Client: How does a nanobody grip a surface where greasy side chains lie among arginines, histidines and strand backbone? Covering the greasy parts risks burying polar groups without partners. That is my problem with ferrous iron transport protein A from Bacillaceae.

The target sequence is: MLYLHELKIGESAQILDLKETHALIQARLHHLGISEACKVCMKNKLPFGGPCMIECGGQCISMRQNDLKAIRVSKI

The starting nanobody is: QVQLQESGGGLVQAGGSLRLSCTASGRTSSLNAMGWFRQAPGKEREFVATVDVGFGKTDYADSVKGRFTISRDNAKNTVYLQMNSLKPEDTAVYYCAAGLIAVGRDASFYDYWGQGTQVTVSS

Consultant: The structures and binding changes here are computed, reflecting a model's view of each variant's interface, and none is measured. Numbering runs sequentially along each chain, and every mutation is in the nanobody.

At the start, its CDR3 loop covers the target's helical Leu24, Ile25, Arg28, His31 and Leu32 and reaches the strand around Ser62. From CDR2, Phe55 lies across neighbouring strands. Each round builds on the best design so far.

Client: Explain briefly how Asp52 to Asn with Leu100 to Phe changes binding.

Consultant: The pair erodes predicted binding. In CDR2, Asn52 keeps the hydrogen bond to target Ser62, and in CDR3, Phe100 still covers target Leu24 and Ile25. The nanobody's Ile101 even gains target Leu32, so the contacts don't explain the loss.

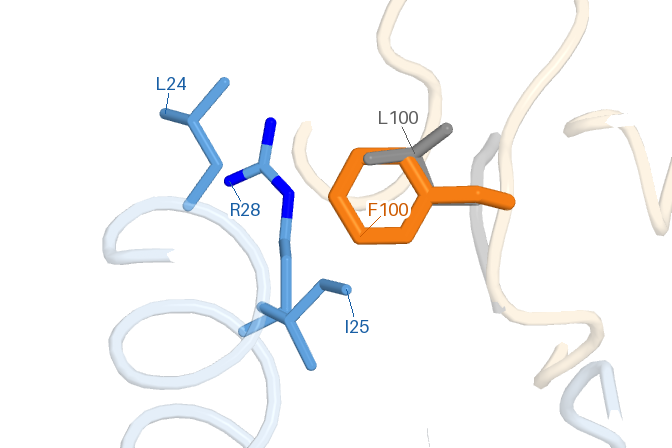
Leu100 to Phe near target Leu24, Ile25 and Arg28, with the old side chain gray, the new one orange and target residues blue. Dashes in these pictures mark polar contacts in a single prediction; a bond that most other predictions lack is treated as absent in the text.

Client: What does Asp52 to Asn with Val53 to Trp do to the strength of the complex?

Consultant: It weakens the modelled complex, leaving no reliable pose. Asp52 had bonded to target Ser62, while Val53 had no steady partner. Both losing variants remove the aspartate's charge, but neither tests that alone.

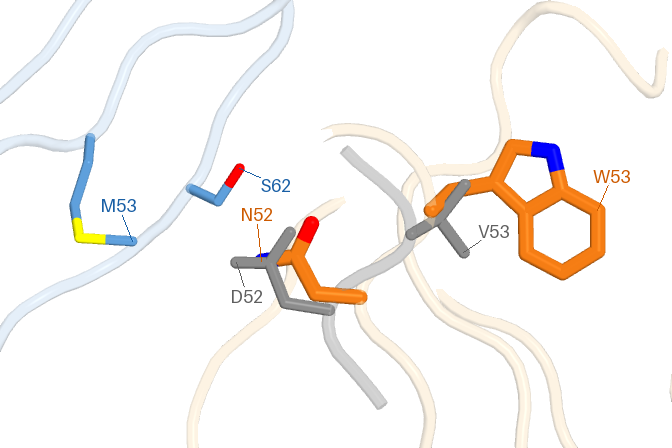
Asp52 to Asn and Val53 to Trp, with target Met53 and Ser62.

Client: In the model, does Gly54 to Lys tighten or loosen the complex?

Consultant: It loosens the modelled complex greatly. This CDR2 glycine only grazes target Leu46 and Pro51, and with lysine the nanobody finds no settled position. A charged side chain may suit that nonpolar spot poorly, or the loop may need glycine's flexibility.

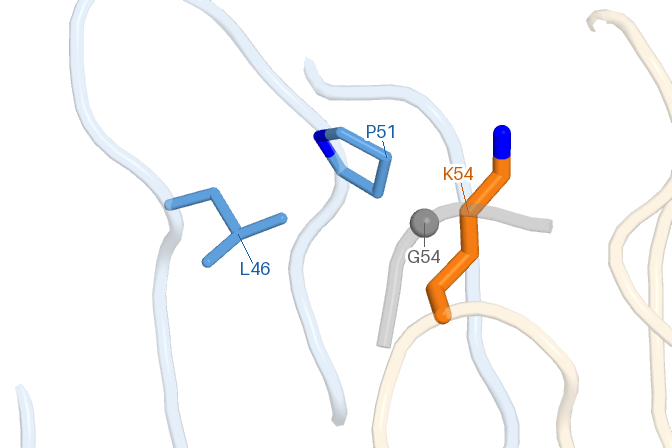
Gly54 to Lys beside target Leu46 and Pro51.

Client: How do Ala102 to Met, Val103 to Leu and Asp111 to Gln change binding?

Consultant: They reduce predicted binding, and the pose becomes uncertain. In CDR3, Ala102 had paired backbones with target Ser62, Val103 touched target Leu32 and Ile61, and Asp111 formed a salt bridge with target Arg28. Neutral glutamine cannot replace that charge pairing, though any of the three could be responsible.

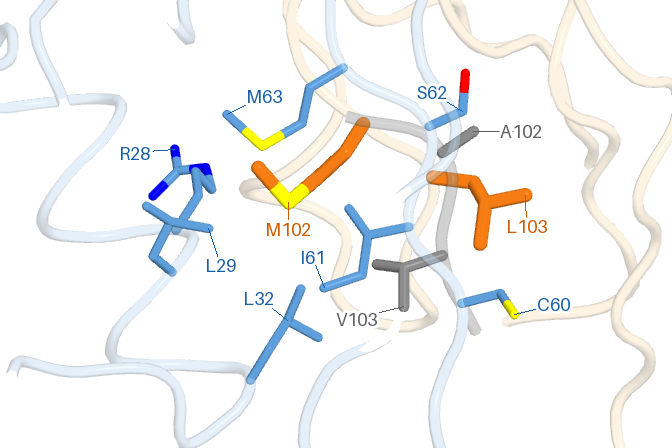
Ala102 to Met and Val103 to Leu, with target Arg28, Leu32, Ile61 and Ser62.

Client: What do Ser29 to Arg, Phe55 to Leu and Ser108 to Thr do to the complex?

Consultant: They weaken it sharply in the prediction, and no clear pose emerges. Ser29 had only brushed target Arg64, and Ser108 target Arg28 and His31. Phe55, however, spanned target Asn44, Leu46, Pro51, Cys52, Met53 and Ser62. Losing that broad ring is a plausible cause, as is putting one arginine near another.

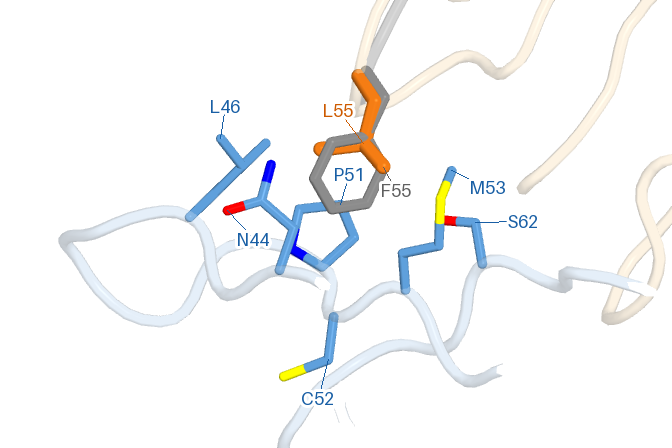
Phe55 to Leu, with target Leu46, Pro51, Met53 and Ser62.

Client: Does Ile101 to Tyr tighten or loosen it?

Consultant: It loosens the modelled complex greatly. Ile101 sits between target Ile25 and Arg28 on the helix and Ile61 and Met63 on the strand. Tyrosine cannot be placed with confidence, perhaps because its rigid ring and hydroxyl fit that recess badly.

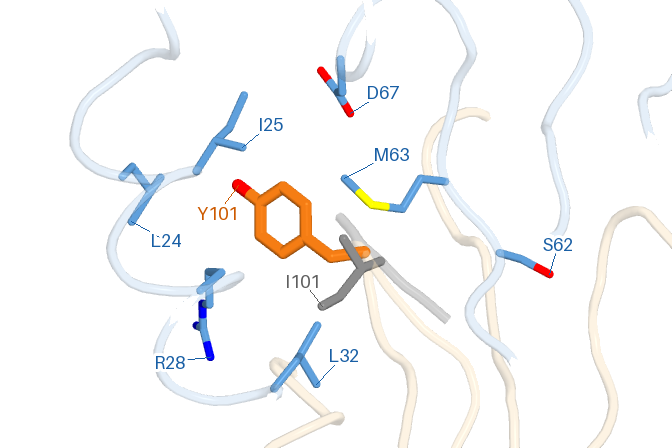
Ile101 to Tyr, with target Ile25, Arg28 and Met63.

Client: Explain how Ser29 to Asp, Leu100 to Ile and Ala102 to Leu change binding.

Consultant: Predicted binding falls steeply, with no dependable pose. The original residues lay, respectively, near target Arg64, against Leu24 and Ile25, and along Ser62. Aspartate might seem a natural partner for arginine, but any benefit is hidden in this combination.

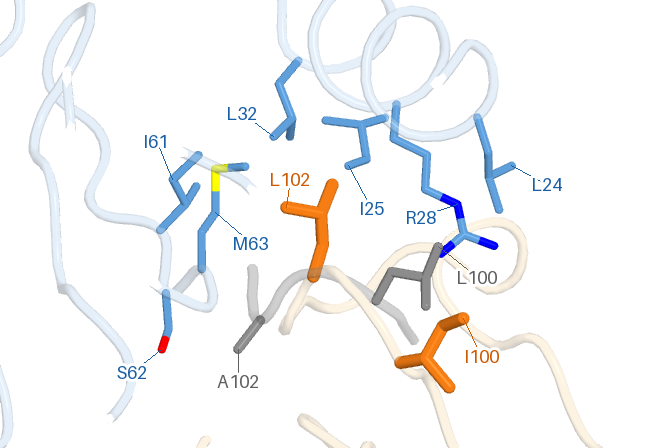
Ala102 to Leu and Leu100 to Ile, with target Leu24, Ile25 and Ser62.

Client: What does Asn32 to Ser do to the strength of the complex?

Consultant: It strengthens the modelled complex and joins the best design so far. In CDR1, asparagine rested against target Met63, whereas serine lightly touches target Ser62, Met63 and Arg64. The smaller side chain may let the loops settle more comfortably against the strand.

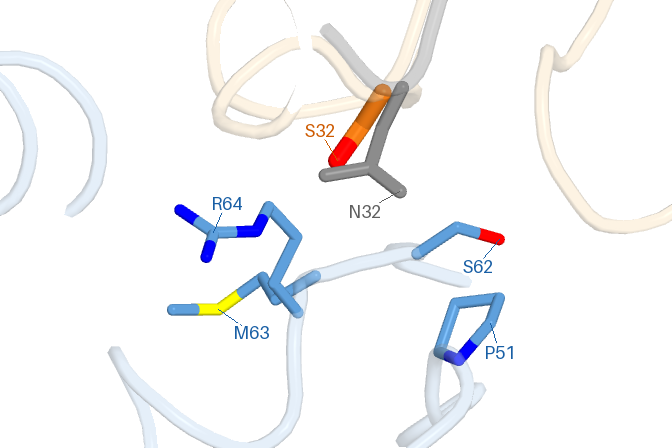
Asn32 to Ser beside target Ser62, Met63 and Arg64.

Client: Do Asp52 to Gln, Ile101 to Val and Ser108 to Asp tighten or loosen it?

Consultant: They loosen it considerably in the model. Gln52 loses the hydrogen bond to target Ser62, and the shorter Val101 keeps target Ile61 and Met63 but loses Arg28. Ser108 had by now formed a backbone hydrogen bond to that arginine, while Asp108 rests on target His31 instead. All three losses could contribute.

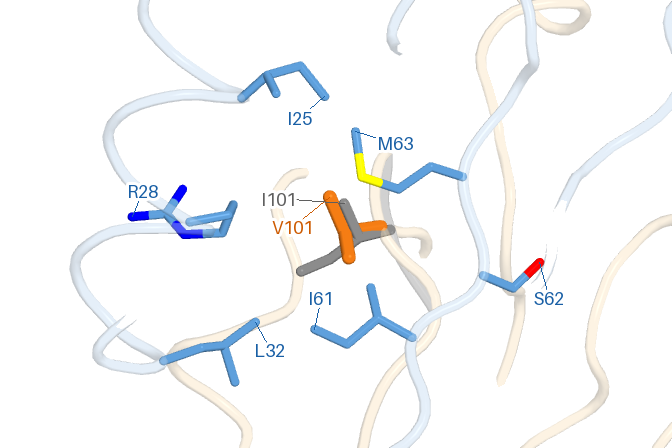
Ile101 to Val, with target Arg28, Ile61 and Met63.

Client: How does Leu100 to Trp change binding?

Consultant: It badly erodes predicted binding. Leucine lay against target Leu24 and Ile25, but tryptophan yields no trustworthy pose. The helix surface is greasy there, yet probably cannot accommodate such a wide, rigid ring system.

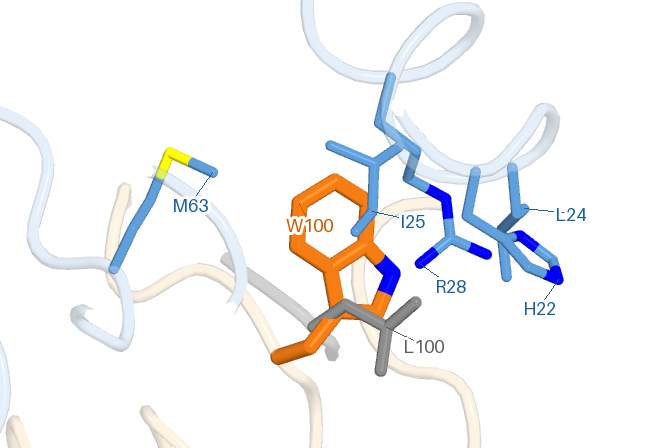
Leu100 to Trp near target His22, Leu24 and Ile25.

Client: What do Ser29 to Asn, Lys57 to Pro and Leu100 to Met do to the complex?

Consultant: They strengthen it in the prediction, and all are carried forward. Asn29 retains the backbone hydrogen bond that serine now makes to target Arg64, and CDR2 position 57 has no steady contact either way. Met100 keeps target Leu24 and Ile25 and adds His22, while the nanobody's Asp111 regains Leu24. Methionine's flexible reach may help, but the credit is shared.

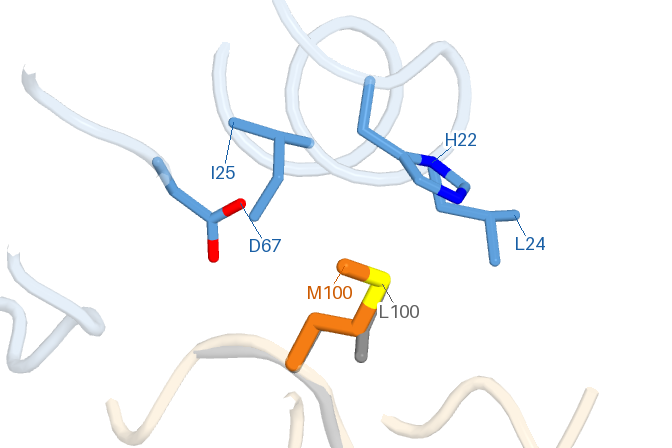
Leu100 to Met, with target His22, Leu24 and Ile25.

Client: On this background, does Ile101 to Tyr tighten or loosen the complex?

Consultant: It again loosens the modelled complex greatly. Isoleucine's contacts with target Arg28, Ile61 and Met63 give way to an unresolved pose. The same result on two backgrounds supports a poor fit for tyrosine.

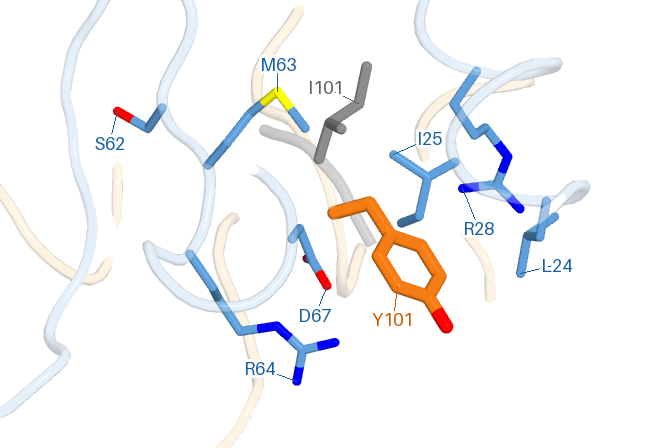
Ile101 to Tyr, with target Arg28, Ser62 and Met63.

Client: Explain how Ser32 to Arg, Ala102 to Gly and Tyr112 to Leu change binding.

Consultant: They cut predicted binding severely, and the placement is unclear. Ser32 lay near target Arg64, Ala102 bonded to target Ser62, and Tyr112 in CDR3 skimmed target Leu24. Arginine could bring crowding and repulsion, while glycine could make the paired backbone too mobile.

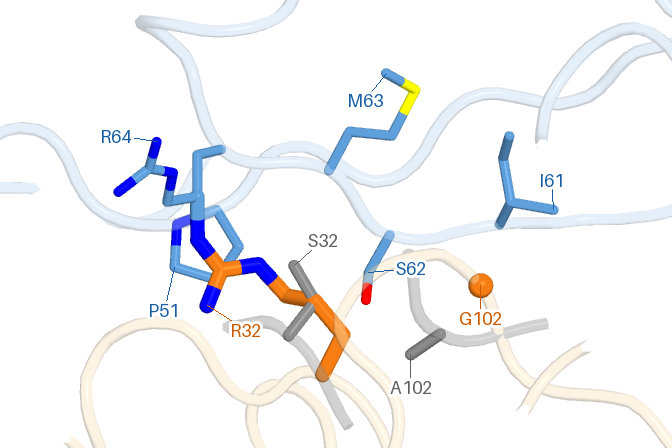
Ser32 to Arg and Ala102 to Gly, with target Ser62, Met63 and Arg64.

Client: What does Ala102 to Leu do by itself?

Consultant: It greatly weakens the modelled complex. Alanine's backbone bonded to that of target Ser62, and leucine gives no convincing pose. Leucine offers the same backbone groups, so its side chain presumably disturbs the fit in this loop.

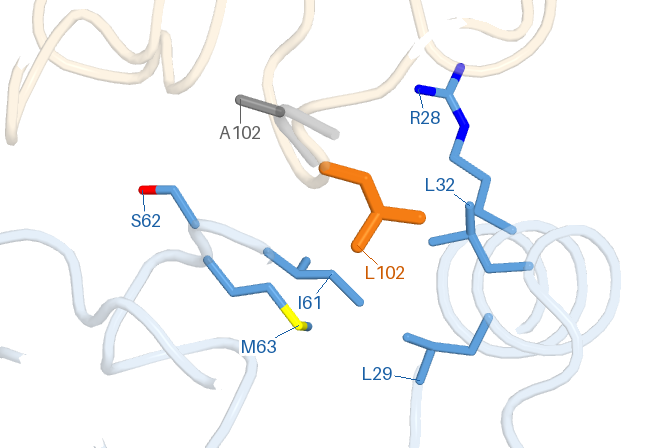
Ala102 to Leu near target Ile61, Ser62 and Met63.

Client: Do Ser30 to Lys, Ala102 to Val and Ser108 to Leu tighten or loosen it?

Consultant: They loosen it markedly in the model, leaving the pose in doubt. In CDR1, Ser30 was close to target Arg64, which could repel lysine. The other two had backbone hydrogen bonds to target Ser62 and Arg28, which branched side chains might disturb.

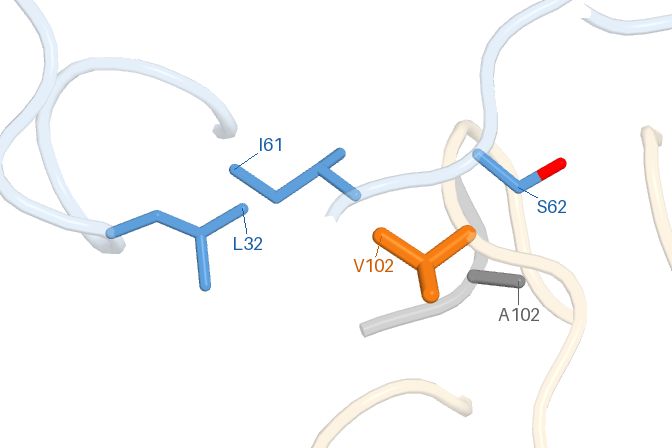
Ala102 to Val, with target Leu32, Ile61 and Ser62.

Client: How do Gly54 to Asp and Ser108 to Tyr change binding?

Consultant: They erode predicted binding heavily. Asp54 presses against target Pro51, and Tyr108 lies on target Arg28 and His31 without serine's backbone hydrogen bond. Although Ala102 gains contact with target Ser62, Met100 loses target His22 and Ile25, and Ile101 loses target Ile61. The added bulk seems to shift CDR3 from its seat.

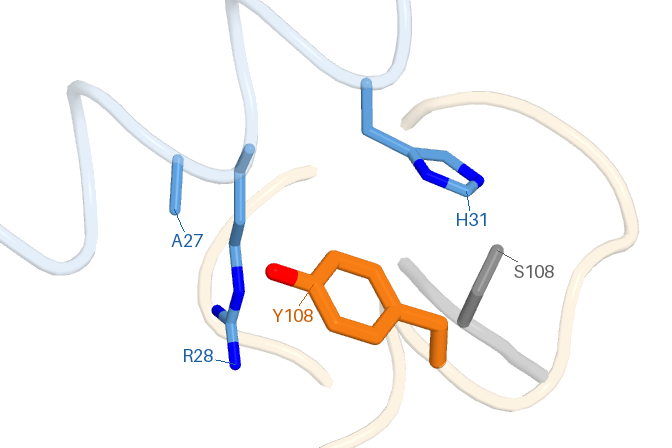
Ser108 to Tyr beside target Ala27, Arg28 and His31.

Client: What do Ala102 to Tyr, Val103 to Ser and Phe109 to Leu do to the complex?

Consultant: They strengthen the modelled complex, and all are kept. Tyr102 preserves the backbone pairing with target Ser62. Ser103 only grazes target Leu32, Cys60 and Ile61, where valine rested firmly on Leu32, Gln59 and Ile61. Leu109 covers target His31 and Leu32 as phenylalanine did. So position 102 can hold a large residue, perhaps helped by shrinking the other two, though the contacts don't explain the gain.

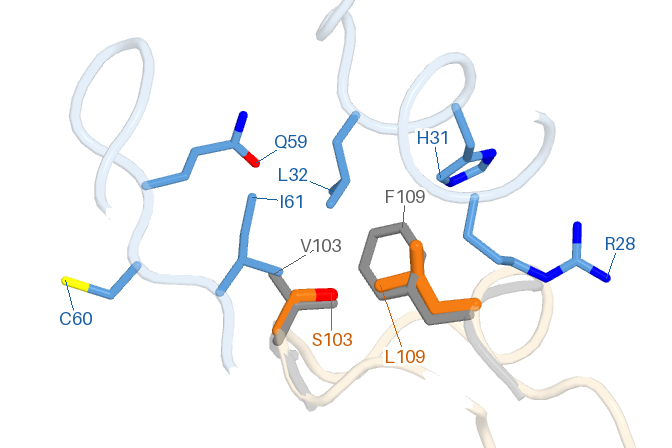
Val103 to Ser and Phe109 to Leu, with target His31, Leu32 and Ile61.

Client: Do Asn29 to Ser, Ser32 to Asn and Tyr110 to Phe tighten or loosen it?

Consultant: They loosen it in the prediction, despite added contacts. Ser29 keeps the bond to target Arg64, Asn32 hydrogen-bonds to target Ser62, and Ile101 and Leu109 touch more of the helix. However, Phe110 in CDR3 loses tyrosine's light touch on target Arg28, and Met100 loses target His22. The result agrees with the earlier preference for Ser32, without isolating it.

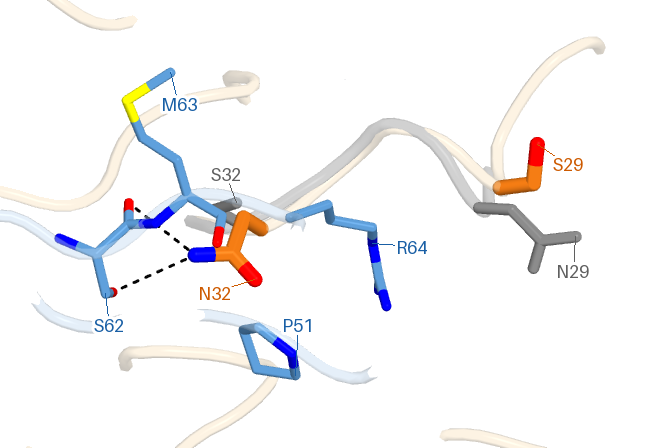
Ser32 to Asn and Asn29 to Ser, with target Ser62, Met63 and Arg64.

Client: Explain how Val53 to Leu and Ser103 to Ala change binding.

Consultant: They boost predicted binding and are carried forward. Leu53 has no steady partner, where valine had brushed target Arg64. Ala103 turns serine's loose touches into a backbone hydrogen bond to target Gln59 and firm contact with Ile61, while Tyr102 settles against target Ser62. A methyl group plausibly suits this greasy spot better than a hydroxyl, though Leu53 may contribute.

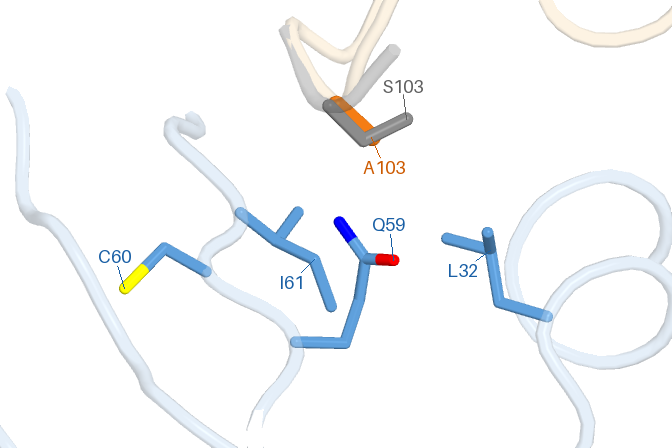
Ser103 to Ala, with target Leu32, Gln59, Cys60 and Ile61.

Client: Which design is best overall?

Consultant: That last one, with a confidently modelled interface and far better predicted binding than the start. It carries Asn29, Ser32, Leu53, Pro57, Met100, Tyr102, Ala103 and Leu109.

Its sequence is: QVQLQESGGGLVQAGGSLRLSCTASGRTNSLSAMGWFRQAPGKEREFVATVDLGFGPTDYADSVKGRFTISRDNAKNTVYLQMNSLKPEDTAVYYCAAGMIYAGRDASLYDYWGQGTQVTVSS

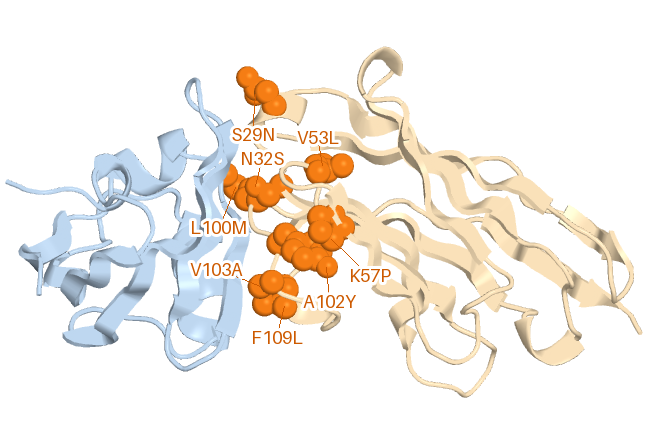
The final complex, with the target pale blue, the nanobody pale orange and side chains that differ from the start as orange spheres.

Client: So what does this target want from a binder?

Consultant: The predictions favor a CDR3 that hydrogen-bonds along the target's strand while fitting nonpolar side chains against its helix. Positions 102 and 103 supply backbone bonds to target Ser62 and Gln59, with tyrosine beside a small alanine the preferred pair. Flexible Met100 covers target Leu24 and Ile25, Ile101 sits between target Arg28, Ile61 and Met63, and Leu109 covers target Leu32.

Around that core, the favored design keeps aromatic Phe55 across the strands and small residues at 32 and 54. Its polar anchors are Asp52 to target Ser62, Asn29 to target Arg64, and Ser108 and Asp111 to target Arg28. Many of these were tested only in combination.

The clearest things to avoid, each predicted to hurt on its own, are tryptophan at 100, tyrosine at 101, lysine at 54, and leucine at 102 beside Val103. More tentatively, the predictions disfavor positive charges near target Arg64 and replacing Ser108 or either anchoring aspartate.